# Side-chain replacements in a nanobody against an OmpA-like domain

The target is an OmpA-like domain-containing protein from unclassified Campylobacteraceae.

Target sequence: MGTLLLSALLAGCAQKAPEVETAPPQPQVKAVDTGVNTMQEGQESVGYATVDDRIAAISKELQSIYFDTDKYNIRPSEEEKIQSDAVILNGDLAKDLNIKIEGNCDEWGTDEYNYALGLKRAKSVKDALNISGVEESRMTVVSYGESKPVCTEHNPDCWQENRRADIKLFPANL

Starting nanobody, numbered sequentially along the chain: QVQLQESGGGLVQAGGSLRLSCAASGSISSDNVMGWYRQAPGKQREFVAISYLTYTRSAGSVKGRFTISRDNAKNTVYLQMNSLEPEDTAVYYCNVYRSGRDYWGQGTQVTVSA

Modelled complex:
Amino acid sequence: MGTLLLSALLAGCAQKAPEVETAPPQPQVKAVDTGVNTMQEGQESVGYATVDDRIAAISKELQSIYFDTDKYNIRPSEEEKIQSDAVILNGDLAKDLNIKIEGNCDEWGTDEYNYALGLKRAKSVKDALNISGVEESRMTVVSYGESKPVCTEHNPDCWQENRRADIKLFPANL
Amino acid sequence: QVQLQESGGGLVQAGGSLRLSCAASGSISSDNVMGWYRQAPGKQREFVAISYLTYTRSAGSVKGRFTISRDNAKNTVYLQMNSLEPEDTAVYYCNVYRSGRDYWGQGTQVTVSA
């Protein structure tokens, strides 16, 4: 009871800055030209009209990874999601796609602190996916800090929804 | 495993400058997340600055005064601290996050006298 409340309150409230900076541009890590053949051939053979339709379908099966306040470790309860996502990402429908891992935070803390926290959250997921067999070169990390909430209510359930990393797909030639 | 050693701390008068260095025992790459944190007596450890690839951010309390940089060829990360204030007095810790793990240095004391 007290330990969880103390950890959340103390760690999350280090600073609040009025300055708002957008998330920095993510590093543009594109697959080399060799990915183009595979992507185009795979798209047509799998029954989707466009690569965007295929990405949308796969994305419904991918699961976000959730974190405790001020934490960026993969909780034991989330490890099965990593394994499931890795299987999907290495499947025939997805293996020619590149991956963007987006780190996110709830509203507590300064923009700069939350940018750093989101970076570590996304990096933690990238590293876990790599251990599960997803090639590092396919994955790019980005942090949005608190700037892209999925829930805007001011309550603990909503803050938990924002403490997450999302896995997005894009074609190798973007 | 990565071992980190900070250096460059010490006593400095307010308004002065220091440059902290953090040498890593193992190879580090631009895909490692590197940072500086500090802990003042009686306070929790707080974020100071972070570097990933070419991107950096600093805490609002040190924005414009402290700059993180890195030299991956030398396996070293730096913190340039300018316009130091007594409130900057703390133990400064280097951090590297790689392969799902945090690595921390032992810390270096920075003391800013009025």
């Amino acid at each position: 009871m007290g330990t969880l409340l103390l950890s959340a309150l103390l760690a999350g409230c280090a600073q609040k800055a009025p300055e708002v900076e957008t998330a920095p541009p993510q590093p543009q890590v594109k697959a080399v030209d060799t990915g183009v053949n595979t992507m185009q051939e795979g798209q047509e053979s799998v029954g989707y009209a466009t690569v965007d339709d295929r990405i949308a379908a796969i994305s419904k099966e991918l699961q976000s990874i959730y974190f405790d306040t001020d934490k960026y470790n993969i909780r034991p309860s989330e490890e099965e999601k990593i394994q499931s996502d890795a299987v999907i990402l290495n499947g025939d429908l997805a293996k020619d796609l590149n991956i963007k891992i987006e780190g996110n935070c709830d509203e507590w803390g300064t923009d700069e602190y939350n940018y750093a926290l989101g970076l570590k959250r996304a990096k933690s997921v990238k590293d876990a996916l790599n251990i599960s067999g997803v090639e590092e070169s396919r994955m790019t990390v980005v942090s949005y800090g608190e700037s892209k909430p999925v829930c805007t209510e001011h309550n603990p359930d909503c803050w938990q929804e924002n403490r997450r990393a999302d896995i997005k797909l894009f074609p190798a030639n973007l | 495993q990565v071992q980190l050693q900070e250096s460059g701390g010490g006593l400095v008068q307010a308004g002065g400058s220091l440059r902290l260095s953090c040498a890593a025992s193992g190879s580090i790459s631009s895909d490692n997340v590197m940072g500086w944190y500090r802990q003042a007596p009686g306070k929790q450890r707080e974020f100071v600055a972070i570097s990933y690839l070419t991107y950096t951010r600093s805490a609002g309390s040190v924005k414009g005064r402290f700059t993180i940089s890195r030299d991956n060829a030398k396996n070293t990360v730096y913190l340039q601290m300018n316009s130091l204030e007594p409130e900057d007095t703390a133990v400064y810790y280097c951090n590297v996050y790689r392969s799902g793990r945090d690595y921390w240095g032992q810390g270096t004391q920075v003391t800013v006298s009025a």

Every structure and effect on binding described here is a computed prediction, not a measurement.

## Ser99Asn

The binder's Ser99, in CDR3, hydrogen-bonds through its backbone to target Asp127. Is the Ser99Asn candidate a weaker or stronger partner for the target?

Apparently neither, by prediction. The pose shifts, but Asn99 makes the same bond, probably because a backbone contact depends little on the side chain. Serine stays.

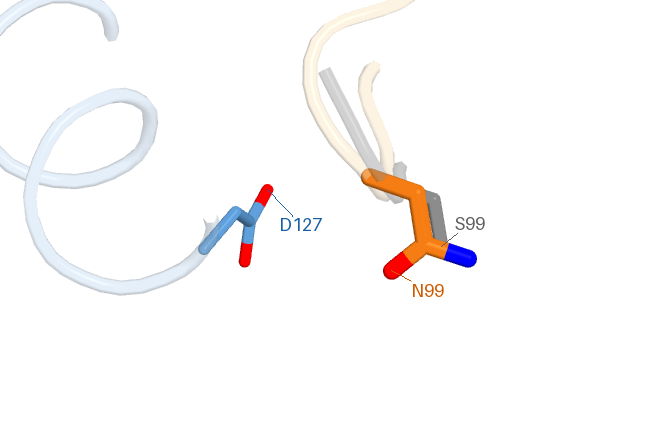
Ser99Asn beside target Asp127, with the old binder laid onto the new pose, the old side chain gray, the new one orange and the target blue. Each close-up shows one of several predicted models, with close polar atoms joined by dashes; a bond that most other predictions lack is treated as absent in the text.

## Tyr97Ile

In CDR3, Tyr97 rests against target Tyr72, Lys120, Lys123 and Ser124, and hydrogen-bonds to that serine. How does Tyr97Ile change binding?

It erodes predicted binding, and the candidate has no reliable pose. A shorter, branched side chain probably cannot cover the surface that the flat ring does. The replacement is dropped.

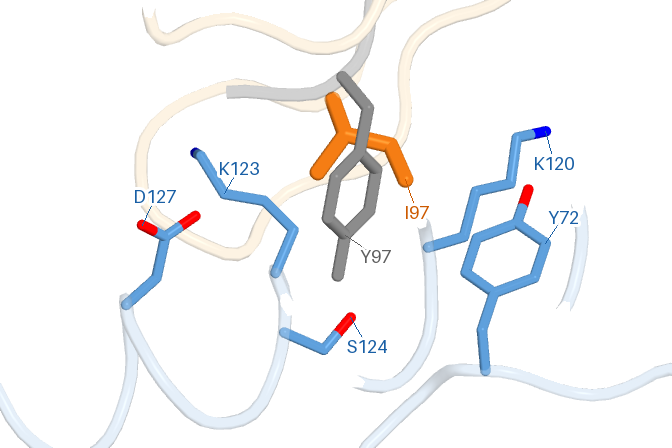
Tyr97Ile among target Tyr72, Lys120, Lys123, Ser124 and Asp127.

## Tyr97Trp

Tyr97Trp puts a larger aromatic group where the binder's tyrosine meets target Tyr72, Lys120, Lys123 and Ser124. Is this candidate better, worse or tied?

Worse, as computed, so tyrosine stays. The new contacts are uncertain, but the double ring may fit this site poorly.

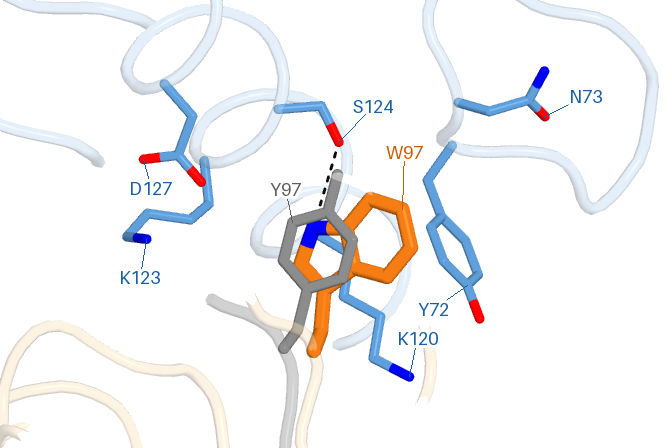
Tyr97Trp with target Tyr72, Asn73, Lys120, Lys123, Ser124 and Asp127.

## Asn95Ser

Asn95, in CDR3, forms a hydrogen bond with target Lys120. What does Asn95Ser do to affinity?

It sharply reduces predicted affinity and is discarded. No dependable pose emerges. Serine can also accept a hydrogen bond, but may be too short to reach the lysine's amino group.

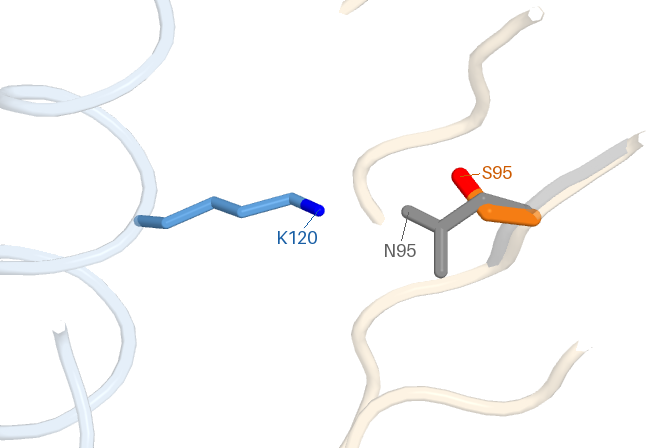
Asn95Ser, laid onto the earlier design's pose, beside target Lys120.

## Tyr52Arg

Tyr52, in CDR2, lies against target Leu119, Lys123 and Val141. Does Tyr52Arg make a weaker or stronger partner?

Far weaker, the prediction suggests, and tyrosine stays. The binder cannot be placed with confidence. A likely cause is that a ring suited to nonpolar surfaces gives way to a positive charge beside a target lysine.

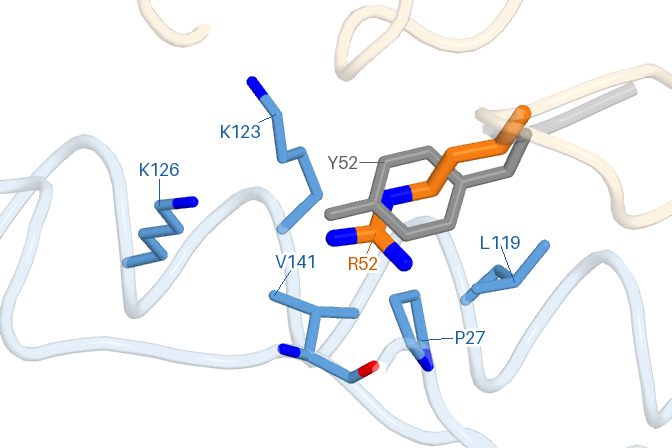
Tyr52Arg, laid onto the earlier pose, with target Pro27, Leu119, Lys123, Lys126 and Val141.

## Arg57Tyr

Arg57, also in CDR2, leans on target Tyr115. What happens to binding with Arg57Tyr?

Modelled binding falls steeply, so the starting design remains the running best. The candidate's pose is uncertain. Arginine's flat, charged end can interact favorably with an aromatic ring, and a stiffer, neutral tyrosine may not reproduce that arrangement.

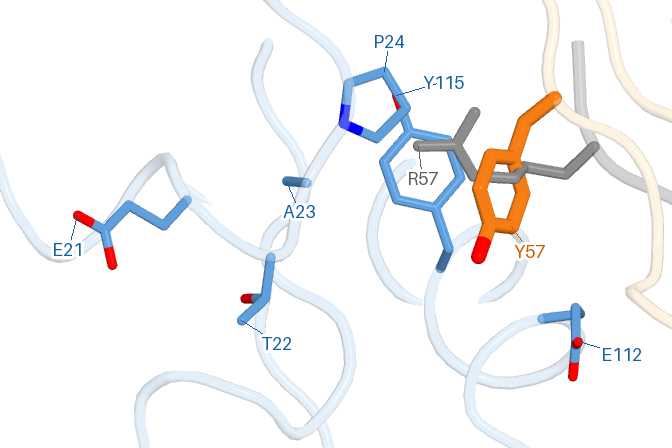
Arg57Tyr with target Glu112, Tyr115 and the stretch from Glu21 to Pro24.

## Leu53Ile

Leu53 sits in CDR2 without any consistent contact with the target. Does Leu53Ile come out better, worse or level?

Better, by prediction, and it becomes the running best. The pose shifts, yet Ile53 has no lasting target contact either, so the contacts do not explain the gain.

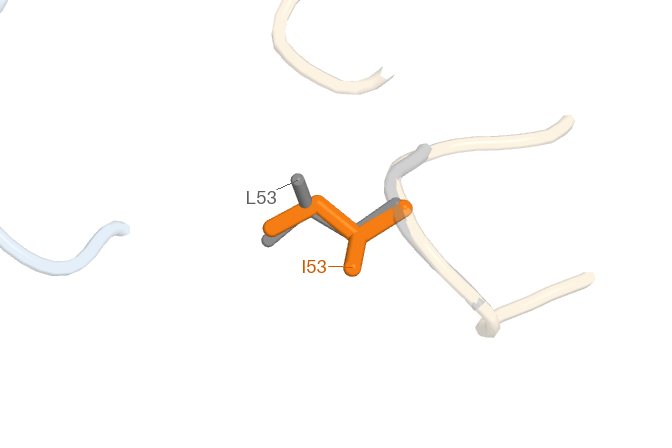
Leu53Ile, with the old binder laid onto the new pose and no target residue near enough to draw.

## Ser58Tyr

Ser58, in CDR2, only grazes target Glu112. How does affinity respond to Ser58Tyr?

Expected affinity drops far below that of the running best, which keeps its serine. There is no trustworthy pose to inspect, though the position may lack room for a bulky ring.

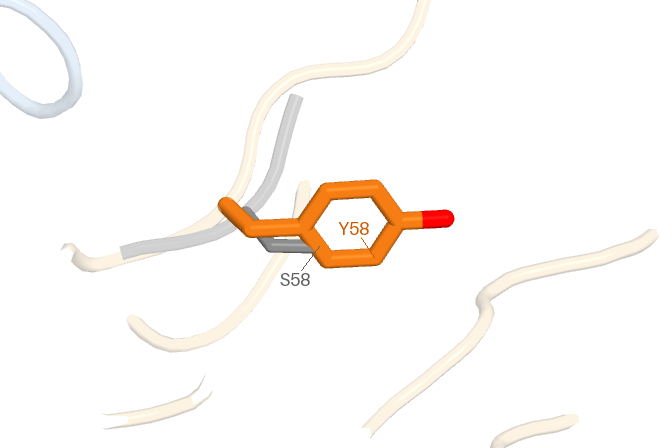
Ser58Tyr, laid onto the earlier pose, with no target residue near enough to draw.

## Val33Ile

In the running best, Val33 of CDR1 nestles against target Leu119, Lys120 and Lys123. Is the Val33Ile candidate a weaker or stronger partner?

Stronger, it appears from the prediction, and Ile33 is carried forward with Ile53. It touches the same target residues, and its extra carbon may fill the space against the leucine and the lysines' hydrocarbon stems more snugly. Elsewhere, the binder's Tyr97 loses its hydrogen bond to target Ser124.

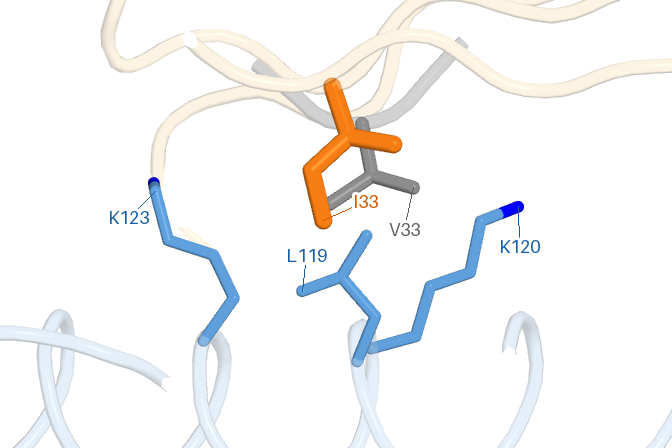
Val33Ile with target Leu119, Lys120 and Lys123.

## Tyr55Arg

Tyr55, in CDR2, now makes only glancing contact with target Tyr115. How does Tyr55Arg change binding?

It boosts computed binding and joins the running best. Arg55 hydrogen-bonds to the backbone of target Val141, in a strand. The long, flexible donor plausibly helps by exchanging a marginal contact for a specific one.

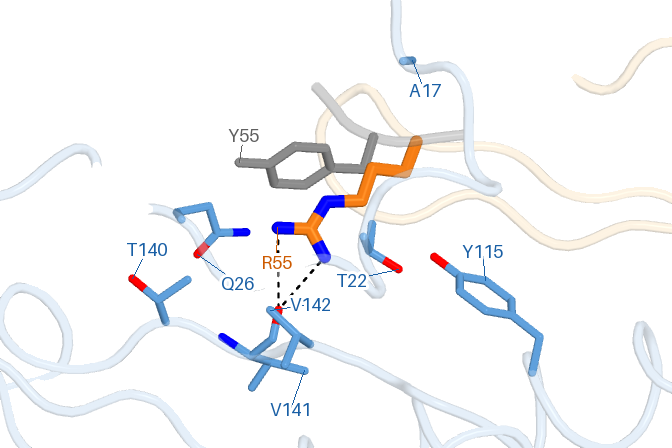
Tyr55Arg with nearby target residues, including Tyr115, Thr140, Val141 and Val142.

## Tyr97Phe

The binder's Tyr97 still lies against target Tyr72, Lys120, Lys123 and Ser124, and Tyr97Phe removes only its hydroxyl. Better, worse or a tie?

Better, as modelled, and the replacement is kept. Phe97 has the same neighbors. With the hydrogen bond to target Ser124 already gone, the hydroxyl may have been a polar group shielded from water for little return.

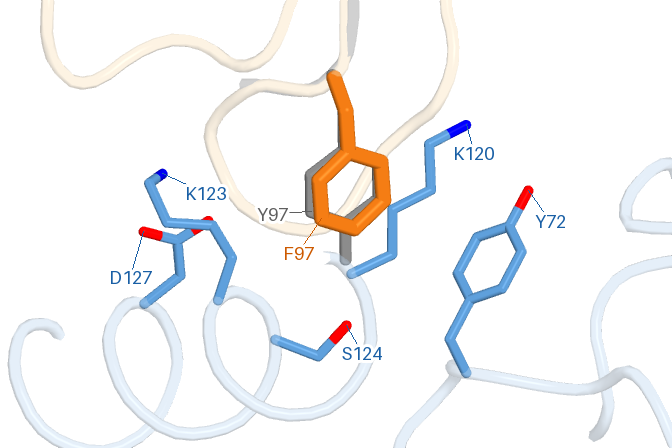
Tyr97Phe, with the old binder laid onto the new pose, among target Tyr72, Lys120, Lys123, Ser124 and Asp127.

## Ser58Asp

The binder's Ser58 continues to brush target Glu112. What does Ser58Asp do to affinity?

It leaves predicted affinity about the same, and serine stays. Asp58 scarcely meets the glutamate either, which may be why adding a like charge has no evident cost.

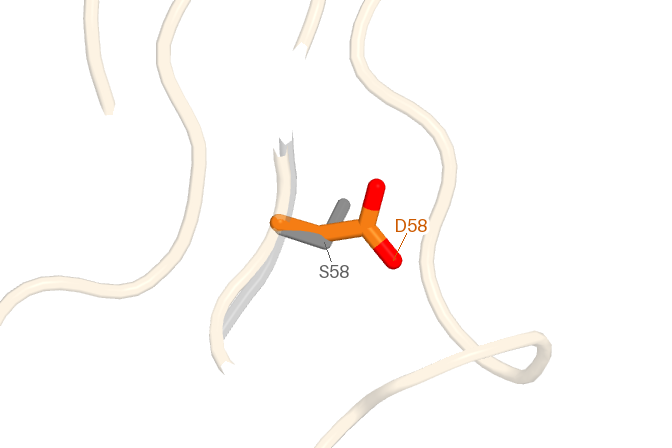
Ser58Asp, with no target residue close enough to be shown.

## Phe97Trp

Phe97Trp enlarges the CDR3 ring that contacts target Tyr72, Lys120, Lys123 and Ser124. Is the result a weaker or stronger partner?

Much weaker, according to the prediction, so phenylalanine stays. Trp97 gains a hydrogen bond to target Asp127 and keeps its other neighbors except Lys120. This suggests that a close fit against that lysine matters more than the added bond.

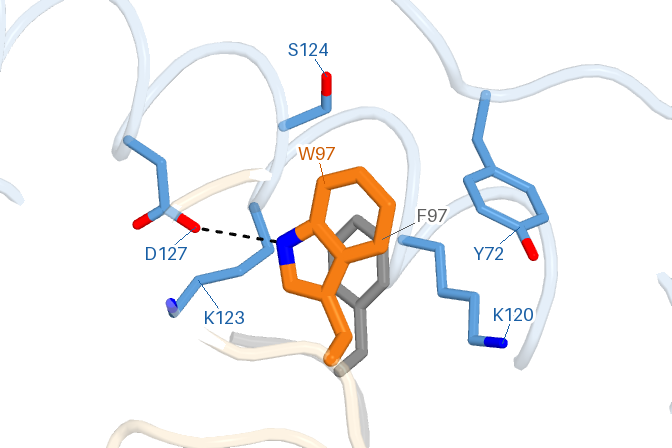
Phe97Trp among target Tyr72, Lys120, Lys123, Ser124 and Asp127.

## Asn95Tyr

In the running best, Asn95 retains its hydrogen bond to target Lys120. How does Asn95Tyr alter binding?

It severely erodes predicted binding and is dropped. No convincing pose is found, but the ring may crowd the lysine. Since serine also fares poorly here, the site seems to need asparagine's particular reach and shape.

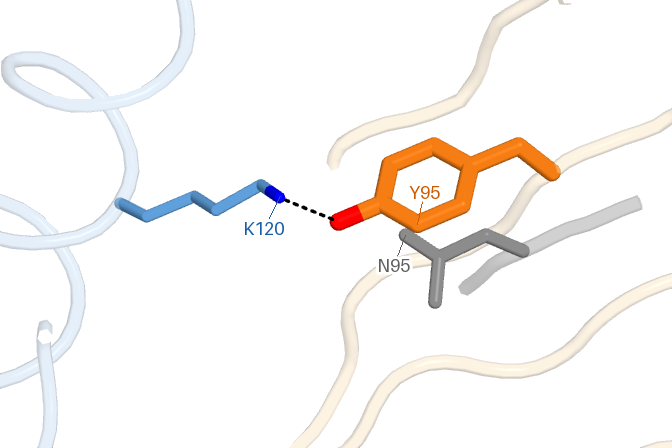
Asn95Tyr beside target Lys120.

## Phe97Arg

Phe97Arg puts a flexible, charged chain where the binder's ring meets target Tyr72, Lys120, Lys123 and Ser124. Is this candidate better, worse or tied?

Far worse, as computed, and the running best stands. The pose is unresolved, but losing the ring and bringing a positive charge near the lysines could both contribute.

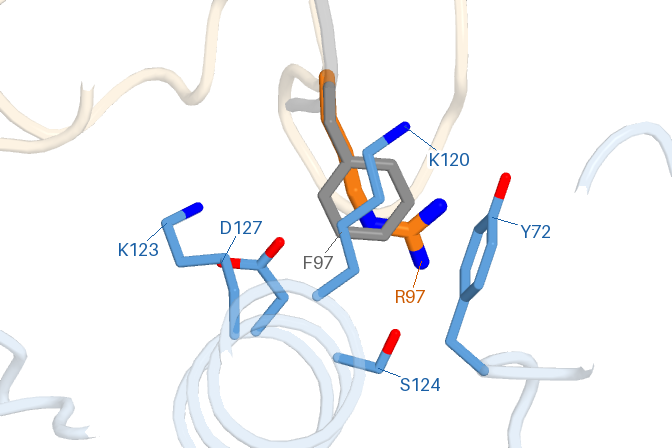
Phe97Arg, laid onto the earlier pose, with target Tyr72, Lys120, Lys123, Ser124 and Asp127.

## Val33Ile, Leu53Ile, Tyr55Arg and Tyr97Phe together

The best design overall carries these four replacements. It is predicted to bind far better than the starting nanobody, and its interface is modelled with confidence.

Final sequence: QVQLQESGGGLVQAGGSLRLSCAASGSISSDNIMGWYRQAPGKQREFVAISYITRTRSAGSVKGRFTISRDNAKNTVYLQMNSLEPEDTAVYYCNVFRSGRDYWGQGTQVTVSA

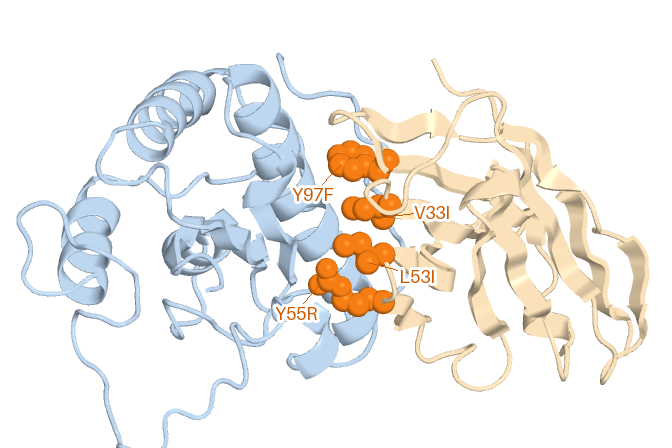
The whole final complex, with the target pale blue, the binder pale orange and the side chains that differ from the start as orange spheres.

## What this target wants from a binder

The predictions favor a binder that covers the target's helical surface from Glu112 to Asp127 and serves both the nonpolar stems and the charged tips of its lysines. The binder's Ile33 and Phe97 lie against target Lys120 and Lys123. Its Tyr37 and Asn95 hydrogen-bond to target Lys120, and its Asp102 adds a salt bridge there, while its Asp31 pairs with target Lys123 and Lys126. Among the side chains tried, the preferences are isoleucine at binder position 33, asparagine at 95 and a plain phenyl ring at 97.

Alongside, the binder's Phe47, Ile50 and Tyr52 cover a patch including target Tyr113, Ala116 and Leu119, and its backbone at 99 and 100 bonds to target Asp127. Arginine is favored at binder position 55, reaching the backbone of target Val141, and at 57, against target Tyr115. Isoleucine is favored at 53 for no reason the contacts reveal.

The predictions disfavor arginine in place of the binder's rings at 52 and 97, both beside target lysines. They also argue against isoleucine or tryptophan at 97, serine or tyrosine at 95, and tyrosine at 57 or 58.